Engineer: The target is the cyclophilin TM1367-like domain-containing protein from a Euryarchaeota archaeon.

Target sequence: MKLEISIDGVGPISAEIDETGTETVEELKKSLPLRSTVNRWGSEIYFYVDFKAPLENGARSEMKVGEIAYWPNGPAIAIFFGPTPASSDDKPMAASDCNVIGTVEASPDMLSGARDGASIKVKHI

Starting minibinder: QIDLSVFKDPKFKKKKKELRKDPKFKELAEENPDFAILLFSALQVKFSKSDEEFEKLVSEAEGNLSKDEFKEFIKIIKKAQ

This is the structural model for those sequences.
């Protein structure tokens, strides 16, 4: 499944979501299209969503550059593109365990332009 | 910006690993999403020695955390030295 993620100041990017049949991905599909606001946290952006899903098998806090994940504690969708305040090295680390749902097609340089409070829109394409 | 030299400090690295496994940390992080976000941000800024940014984060934590959450936040920050 492909999403278009439009971030003010960055422009549209795409994400490839793994259709594994999880509750997380099913709730995400039902929530689209959505609007939210960017929260910046080091080299991570996250935006709150209004759906709940449990932690899934393979949930983790250790992330890879370019991963998009669902953060149950928000609840929020997060995009990782470098180290965060939770990191212990140059790799991304979430504040707590997340369900990784796919990858974004955008460079860290592009995502670094996302400012705290920027408008974000997400739709299926 | 995150100061990458902070990641190499063994005390800071060890503290983060212990926190993620601590049942009290997990409880508060699940209760209030701001707890973990503000705590890790404050620890990072504390180790980078930016007193002005640290005071701003502590003030934000006081406004966004419950009294019990804030007490634990401060306790963790003081023990990180």
């Amino acid at each position: 499944m492909k999403l278009e993620i439009s971030i003010d100041g960055v422009g549209p990017i795409s994400a490839e979501i793994d259709e594994t049949g999880t509750e997380t991905v099913e709730e995400l599909k039902k929530s689209l299209p959505l609007r939210s606001t960017v929260n910046r946290w080091g080299s991570e952006i996250y935006f709150y969503v209004d759906f709940k899903a449990p932690l899934e098998n393979g949930a983790r806090s250790e992330m890879k550059v370019g991963e998009i994940a669902y953060w149950p504690n928000g609840p929020a969708i997060a995009i990782f593109f470098g180290p965060t305040p939770a990191s212990s090295d140059d790799k991304p680390m979430a504040a707590s365990d997340c369900n990784v749902i796919g990858t974004v097609e955008a460079s860290p340089d592009m995502l670094s332009g996302a400012r705290d409070g920027a408008s974000i829109k997400v739709k299926h394409i | 910006q995150i100061d990458l030299s902070v990641f190499k400090d063994p005390k800071f690295k060890k503290k983060k690993k212990e926190l993620r496994k601590d049942p009290k940390f997990k409880e508060l992080a699940e209760e209030n999403p701001d707890f973990a976000i503000l705590l890790f941000s404050a620890l990072q800024v504390k180790f980078s020695k930016s007193d002005e940014e640290f005071e701003k984060l502590v003030s934000e934590a006081e406004g966004n955390l419950s009294k019990d959450e804030f007490k634990e936040f401060i306790k963790i920050i003081k023990k990180a030295q």

Analyst: All structures and binding effects here are computational predictions, with no experimental measurements behind them.

Engineer: The first trial edits the binder with A29L/F40Y. What happens?

Analyst: Computed binding goes down, and the variant cannot be placed reliably. In the starting binder, A29 in helix 3 hydrogen-bonds through its backbone to the target's N73, while F40 in helix 4 nestles against the target's W41, P85, A86 and A95. That largely nonpolar patch may not suit a hydroxyl, though the larger leucine could also be responsible. The start remains the working design.

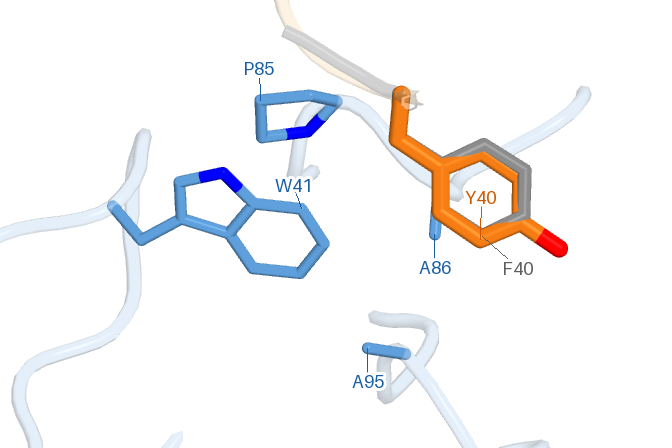
F40Y beside target W41, P85, A86 and A95, with the old side chain gray, the new one orange and target residues blue. In every panel, a dashed line is a polar contact in that particular model; only those that persist from model to model count as bonds in the text.

Engineer: What about I37V/F40L, both in helix 4?

Analyst: It ranks lower, with an uncertain binding position, and is dropped. I37 lies against the target's aromatic strand residues W41, Y46 and W71. Both edits shrink hydrophobic side chains, which probably leaves this surface less well filled.

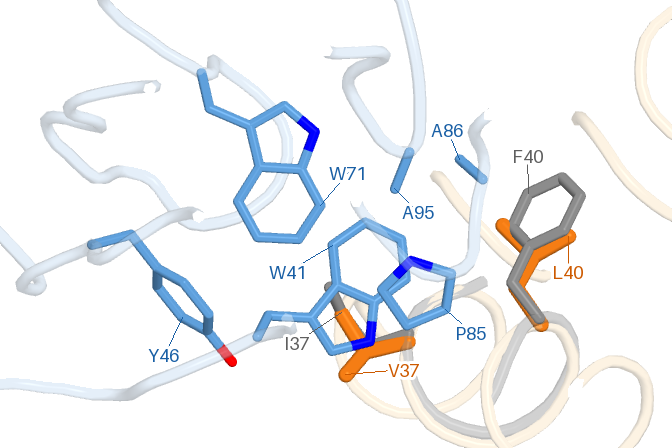
I37V and F40L with target W41, Y46, W71, P85, A86 and A95.

Engineer: And K16Y/I37L?

Analyst: Computed binding falls sharply, so neither edit stays. K16, in helix 2, hydrogen-bonds to the target backbone at P85 and S87. A rigid ring might fit poorly against that loop, but without a dependable model I cannot separate its effect from the leucine's.

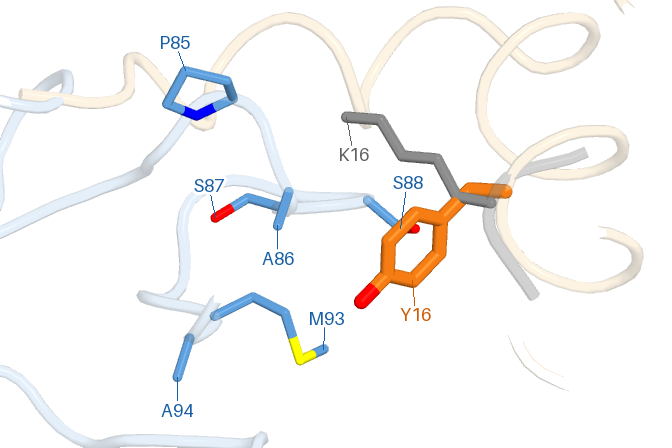
K16Y laid onto the earlier pose, near target P85, A86, S87 and S88.

Engineer: How does L4D/Q44R fare?

Analyst: The ranking holds level, and the working design is unchanged. L4, in helix 1, only grazes the target's P83, and aspartate makes no lasting contact. Arginine rests on the target's P85 as glutamine did. Binder K16 and R20 gain hydrogen bonds, to no evident benefit.

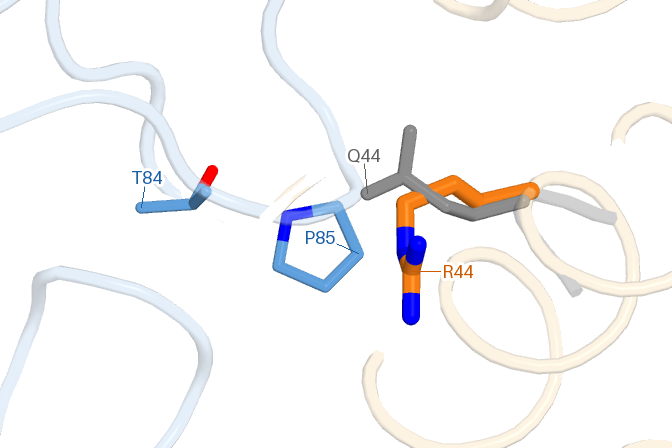
Q44R beside target T84 and P85.

Engineer: What does K16I/P33L do?

Analyst: Computed binding goes up substantially, making this the working design. L33, in helix 4, keeps proline's contacts with the target's W71, N73 and G74 and adds a backbone-to-backbone hydrogen bond with N73. Leucine has the backbone NH that proline lacks, which could help. I16 gives up lysine's hydrogen bonds and only brushes the target loop.

Elsewhere, binder D34 gains a hydrogen bond to target Y48, A36 meets target A95, K13 trades packing for a hydrogen bond at target S88, and I37 leaves target W71. With so much changing, neither edit can take sole credit.

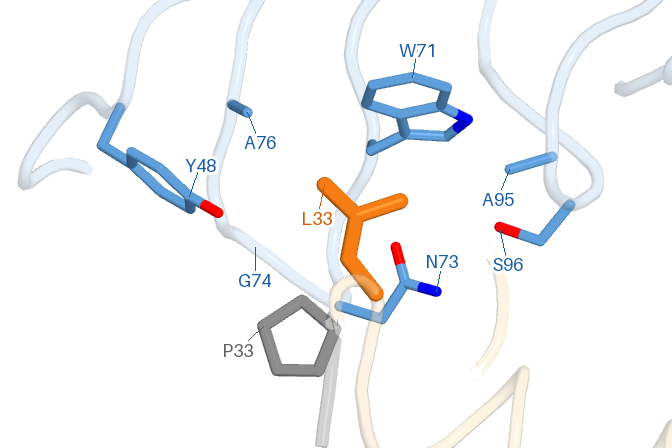
P33L with target Y48, W71, N73 and G74.

Engineer: Next is F12L/F40K.

Analyst: That ranks much lower and is discarded, with no trustworthy placement. F12, in helix 2, only skims the target. The likelier cause is lysine bringing a charge into the nonpolar patch that F40 covers.

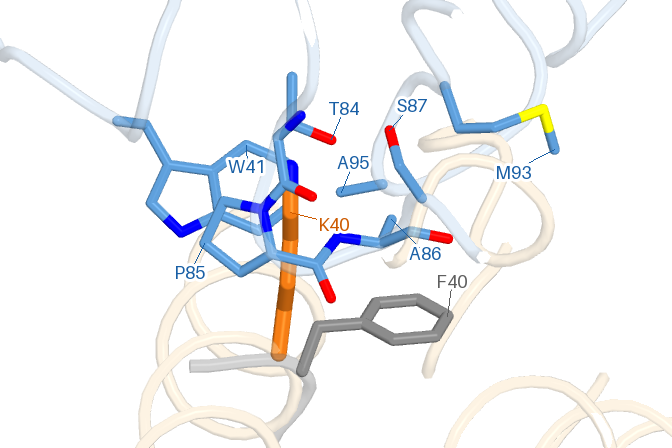
F40K laid onto the earlier pose, among target W41, P85, A86 and A95.

Engineer: What comes of F7K/R20L?

Analyst: A large drop in computed binding rules it out, and the binding position becomes unclear. F7, in helix 1, lies across the target's P83, S87, S88 and D89. R20, in helix 2, hydrogen-bonds to the target backbone at A86 and A94 and leans on M93. Lysine lacks the flat ring and leucine's side chain cannot hydrogen-bond, so either loss could matter.

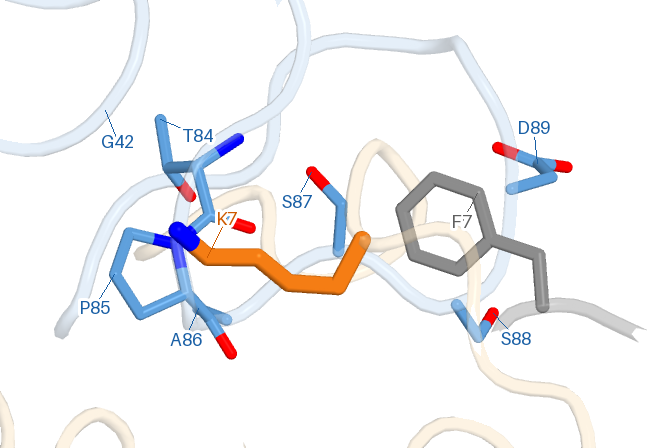
F7K laid onto the earlier pose, by target S87, S88 and D89.

Engineer: And Q1S/F7Y?

Analyst: Computed binding is essentially unchanged, so the working design stands. Neither residue at the binder's N-terminus engages the target. Y7 covers much the same loop, reaching target D90 instead of S87, although binder I2 loses its packing and K13 its hydrogen bond. This polar setting apparently tolerates a hydroxyl on the ring.

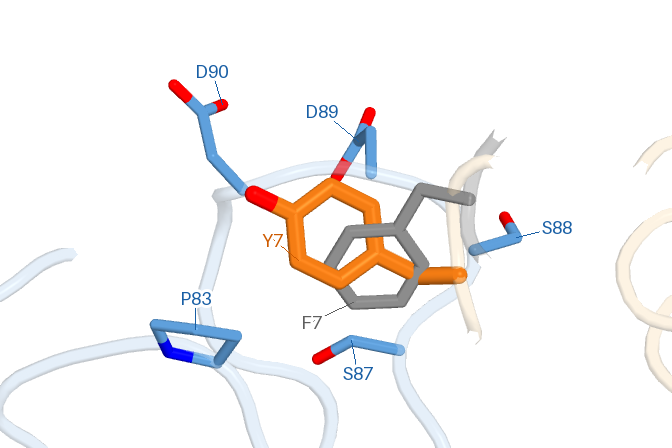
F7Y with target P83, S87, S88, D89 and D90.

Engineer: How about A36S/F40R?

Analyst: It ranks far lower and is set aside, without a credible docked structure. A36, in helix 4, touches the target's A95, as F40 does. Serine and arginine both bring polar groups to that small hydrophobic contact, where they may find nothing to replace their bonds to water.

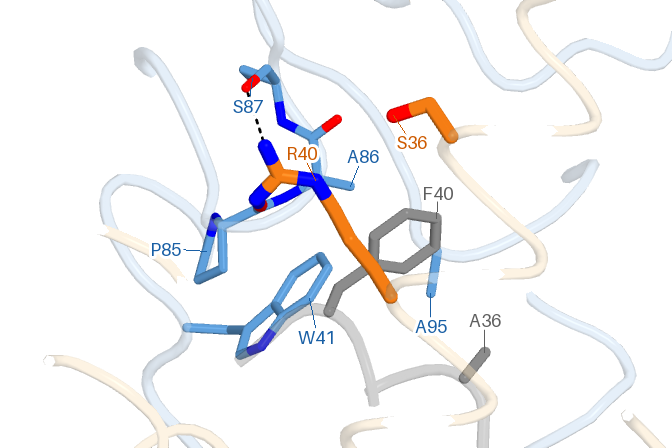
A36S and F40R near target W41, P85, A86 and A95.

Engineer: What is the result for R20K/S41D?

Analyst: Computed binding goes down steeply, and both edits are rejected. K20 keeps the hydrogen bond to target A86 but loses A94 and M93. D41, in helix 4, keeps serine's hydrogen bond to the target's W41 and also presses against it. Binder L33 loses its bond to target N73, and I37 its contact with target A95. A charge beside the tryptophan might unsettle the helix, or lysine may be a poorer anchor.

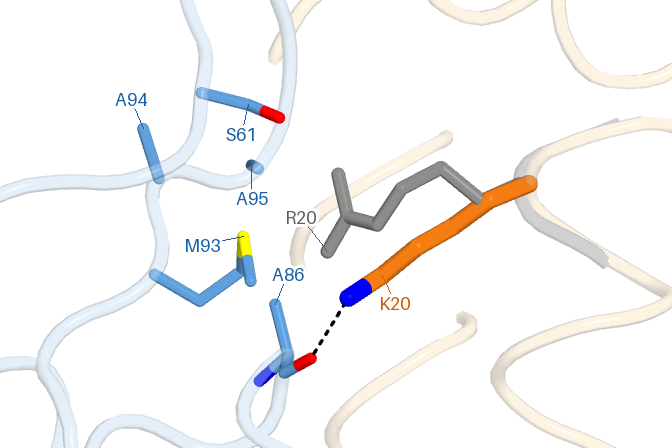
R20K with target A86, M93, A94 and A95.

Engineer: And R20W/S41I at the same positions?

Analyst: This ranks far below the working design, which stays. The complex is too uncertain to read. Isoleucine cannot reproduce serine's side-chain hydrogen bond to target W41, and tryptophan may be too broad for the space beside target M93.

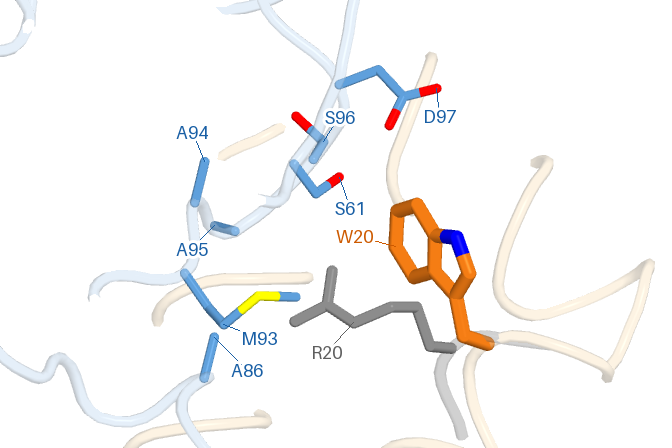
R20W laid onto the earlier pose, near target A86, M93 and A94.

Engineer: What happens with R20H/D34N?

Analyst: It ranks higher and becomes the working design. H20 loses the bond to target A94 but retains the A86 backbone bond and the M93 contact, so a compact polar ring seems sufficient. N34, in helix 4, gives up the bond to target Y48. Binder I16 and K17 settle against target S88, while binder E30 comes near the like-charged target D97. Closer seating of helix 2 may help, but the contacts don't clearly explain the gain.

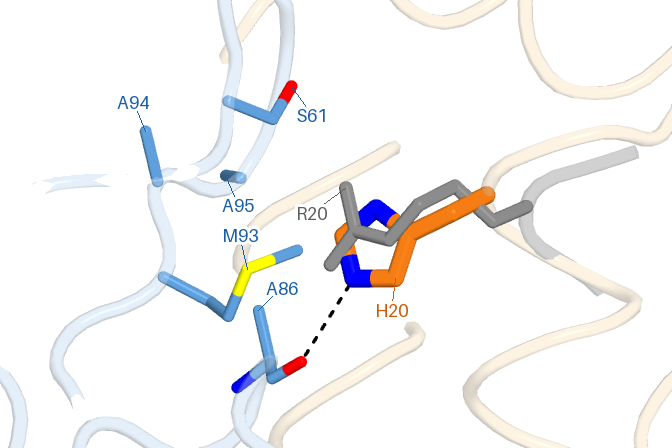
R20H with target A86, M93, A94 and A95.

Engineer: How does I2L/I37L compare?

Analyst: Computed binding goes up, and both edits join the working design. L2, in the N-terminal loop, keeps the target's T84 and P85 and exchanges G42 for P83, which binder L4 now also contacts. L37 meets the same target residues as I37: W41, Y46 and A95. Leucine's different branching may improve the fit at either site. Since I37L is acceptable here, K16Y looks the likelier cause of the earlier drop, though the background differs.

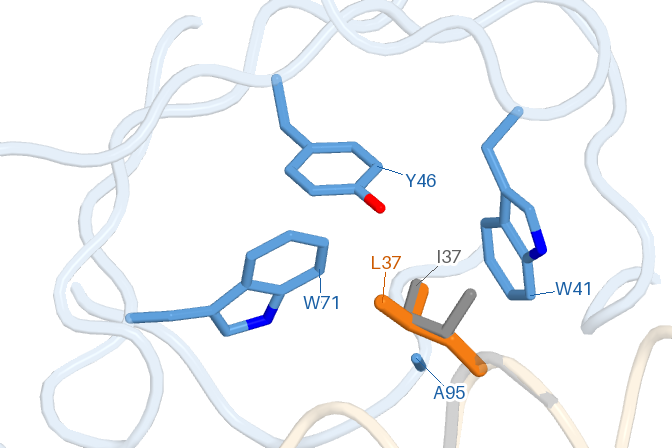
I37L with target W41, Y46, W71 and A95.

Engineer: What about K13N/K26H?

Analyst: The variant ranks much lower, has no reliable placement and is not kept. K13, in helix 2, hydrogen-bonds to the backbone of target S88, and K26, in helix 3, forms a salt bridge with target D97. Both replacements are shorter and largely uncharged, so they probably weaken those links.

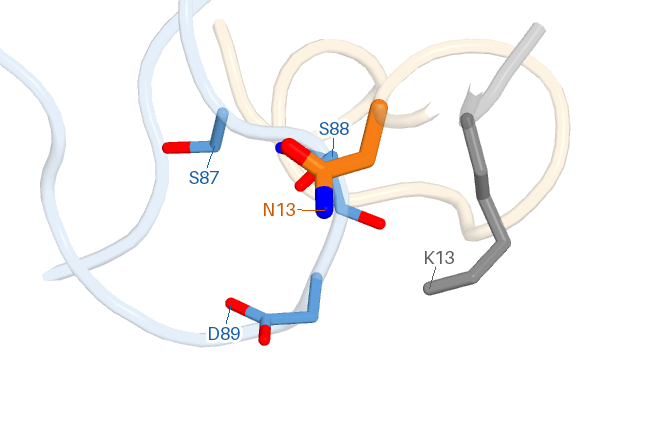
K13N laid onto the earlier pose, beside target S87, S88 and D89.

Engineer: And A29N/S41Y?

Analyst: Down goes computed binding, by a wide margin, and the working design stays. The model gives no firm position. A29 bonds to target N73 through its backbone, and S41 sits within hydrogen-bonding reach of target W41. Larger side chains could crowd either close approach.

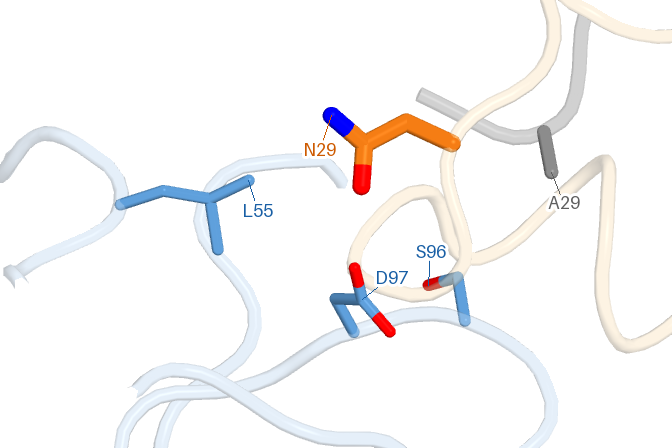
A29N laid onto the earlier pose, near target L55, S96 and D97.

Engineer: What does K15F/I16M do in helix 2?

Analyst: It ranks lower and is dropped. Position 15 makes no lasting target contact with either side chain. M16 touches the target's A86 instead of S88, while binder K17 also leaves S88 and L4 leaves target P83. The more flexible methionine may seat this helix less well.

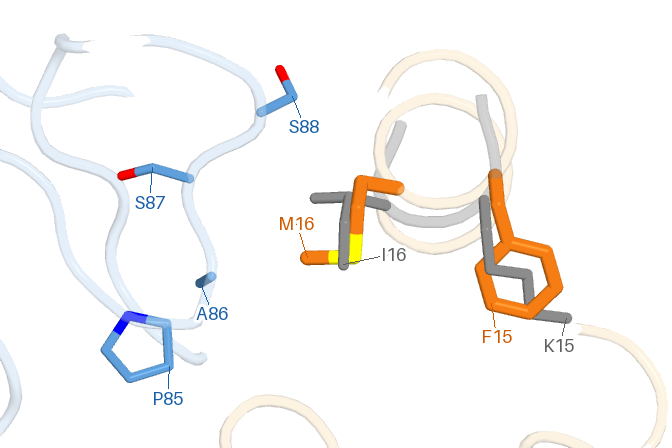
K15F and I16M by target P85, A86, S87 and S88.

Engineer: And K15F/E30Q?

Analyst: Computed binding stays about level, so nothing is carried forward. Q30, in helix 3, rests on the target's L55, which glutamate only grazed, and removes a negative charge near target D97, without a net gain. F15 again stays clear and binder L4 again loses P83, which points toward I16M as the cost in the previous trial.

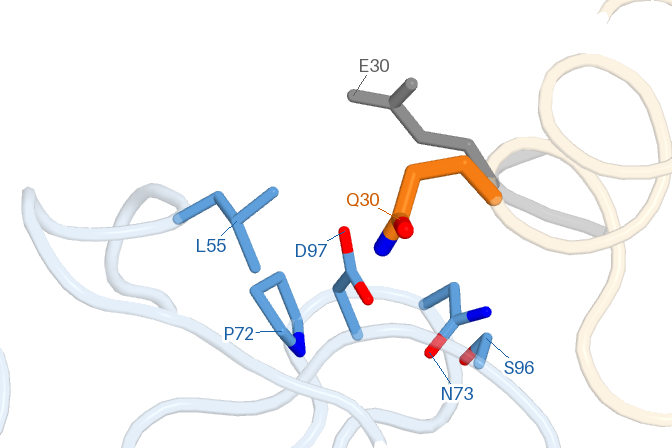
E30Q with target L55, N73 and D97.

Engineer: How does E30Y/L33V turn out?

Analyst: It ranks far lower and is discarded. The binder shifts on the target, neither new residue holds a contact, and L37 loses the target's Y46 and A95. Valine may be too short to reach target W71, N73 and G74, or tyrosine may displace the neighboring helix.

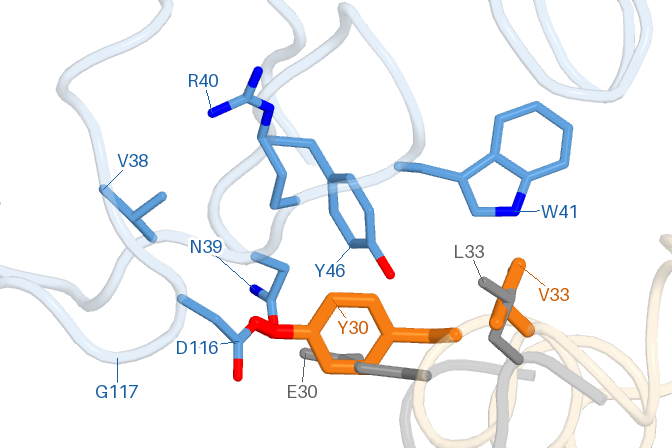
E30Y and L33V, with the old binder laid onto the new pose, near target R40, W41 and Y46.

Engineer: What about L2F/F7L?

Analyst: Computed binding drops heavily, with no convincing placement, and neither edit stays. L2 and F7 share the target loop running from P83 to D89. Moving the ring may crowd position 2 while leaving position 7 underfilled.

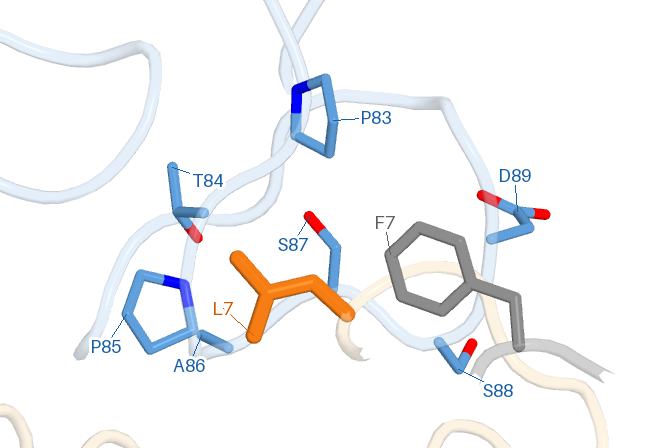
F7L laid onto the earlier pose, along target P83, S87, S88 and D89.

Engineer: Which design is best overall?

Analyst: The one carrying I2L/K16I/R20H/P33L/D34N/I37L. It ranks far higher than the start, and its predicted interface is confident.

Final sequence: QLDLSVFKDPKFKKKIKELHKDPKFKELAEENLNFALLLFSALQVKFSKSDEEFEKLVSEAEGNLSKDEFKEFIKIIKKAQ

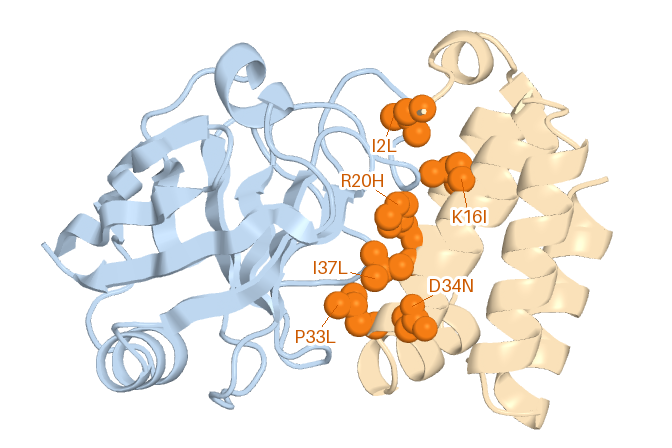
The final complex, with the target pale blue, the binder pale orange and side chains that differ from the start as orange spheres.

Engineer: So what does this target want from a binder?

Analyst: The predictions favor a hydrophobic face on helix 4. Binder L33 sits against target W71, N73 and G74, L37 against W41, Y46 and A95, and F40 against W41, P85, A86 and A95. Small residues complete it, with A36 at target A95 and S41 hydrogen-bonding to target W41.

Along the target's P83–D89 loop, they favor leucine at binder position 2, an aromatic ring at 7 and isoleucine at 16. Histidine at 20 combines a hydrogen bond to target A86 with packing against M93. Lysines at 13 and 26 reach the target's S88 backbone and D97, while A29 contacts N73.

Because every edit came paired, the cautions are inferences. The predictions disfavor replacing F40, especially with a charged residue, enlarging A29 or S41, shortening L33 or those lysines, and removing the ring at 7.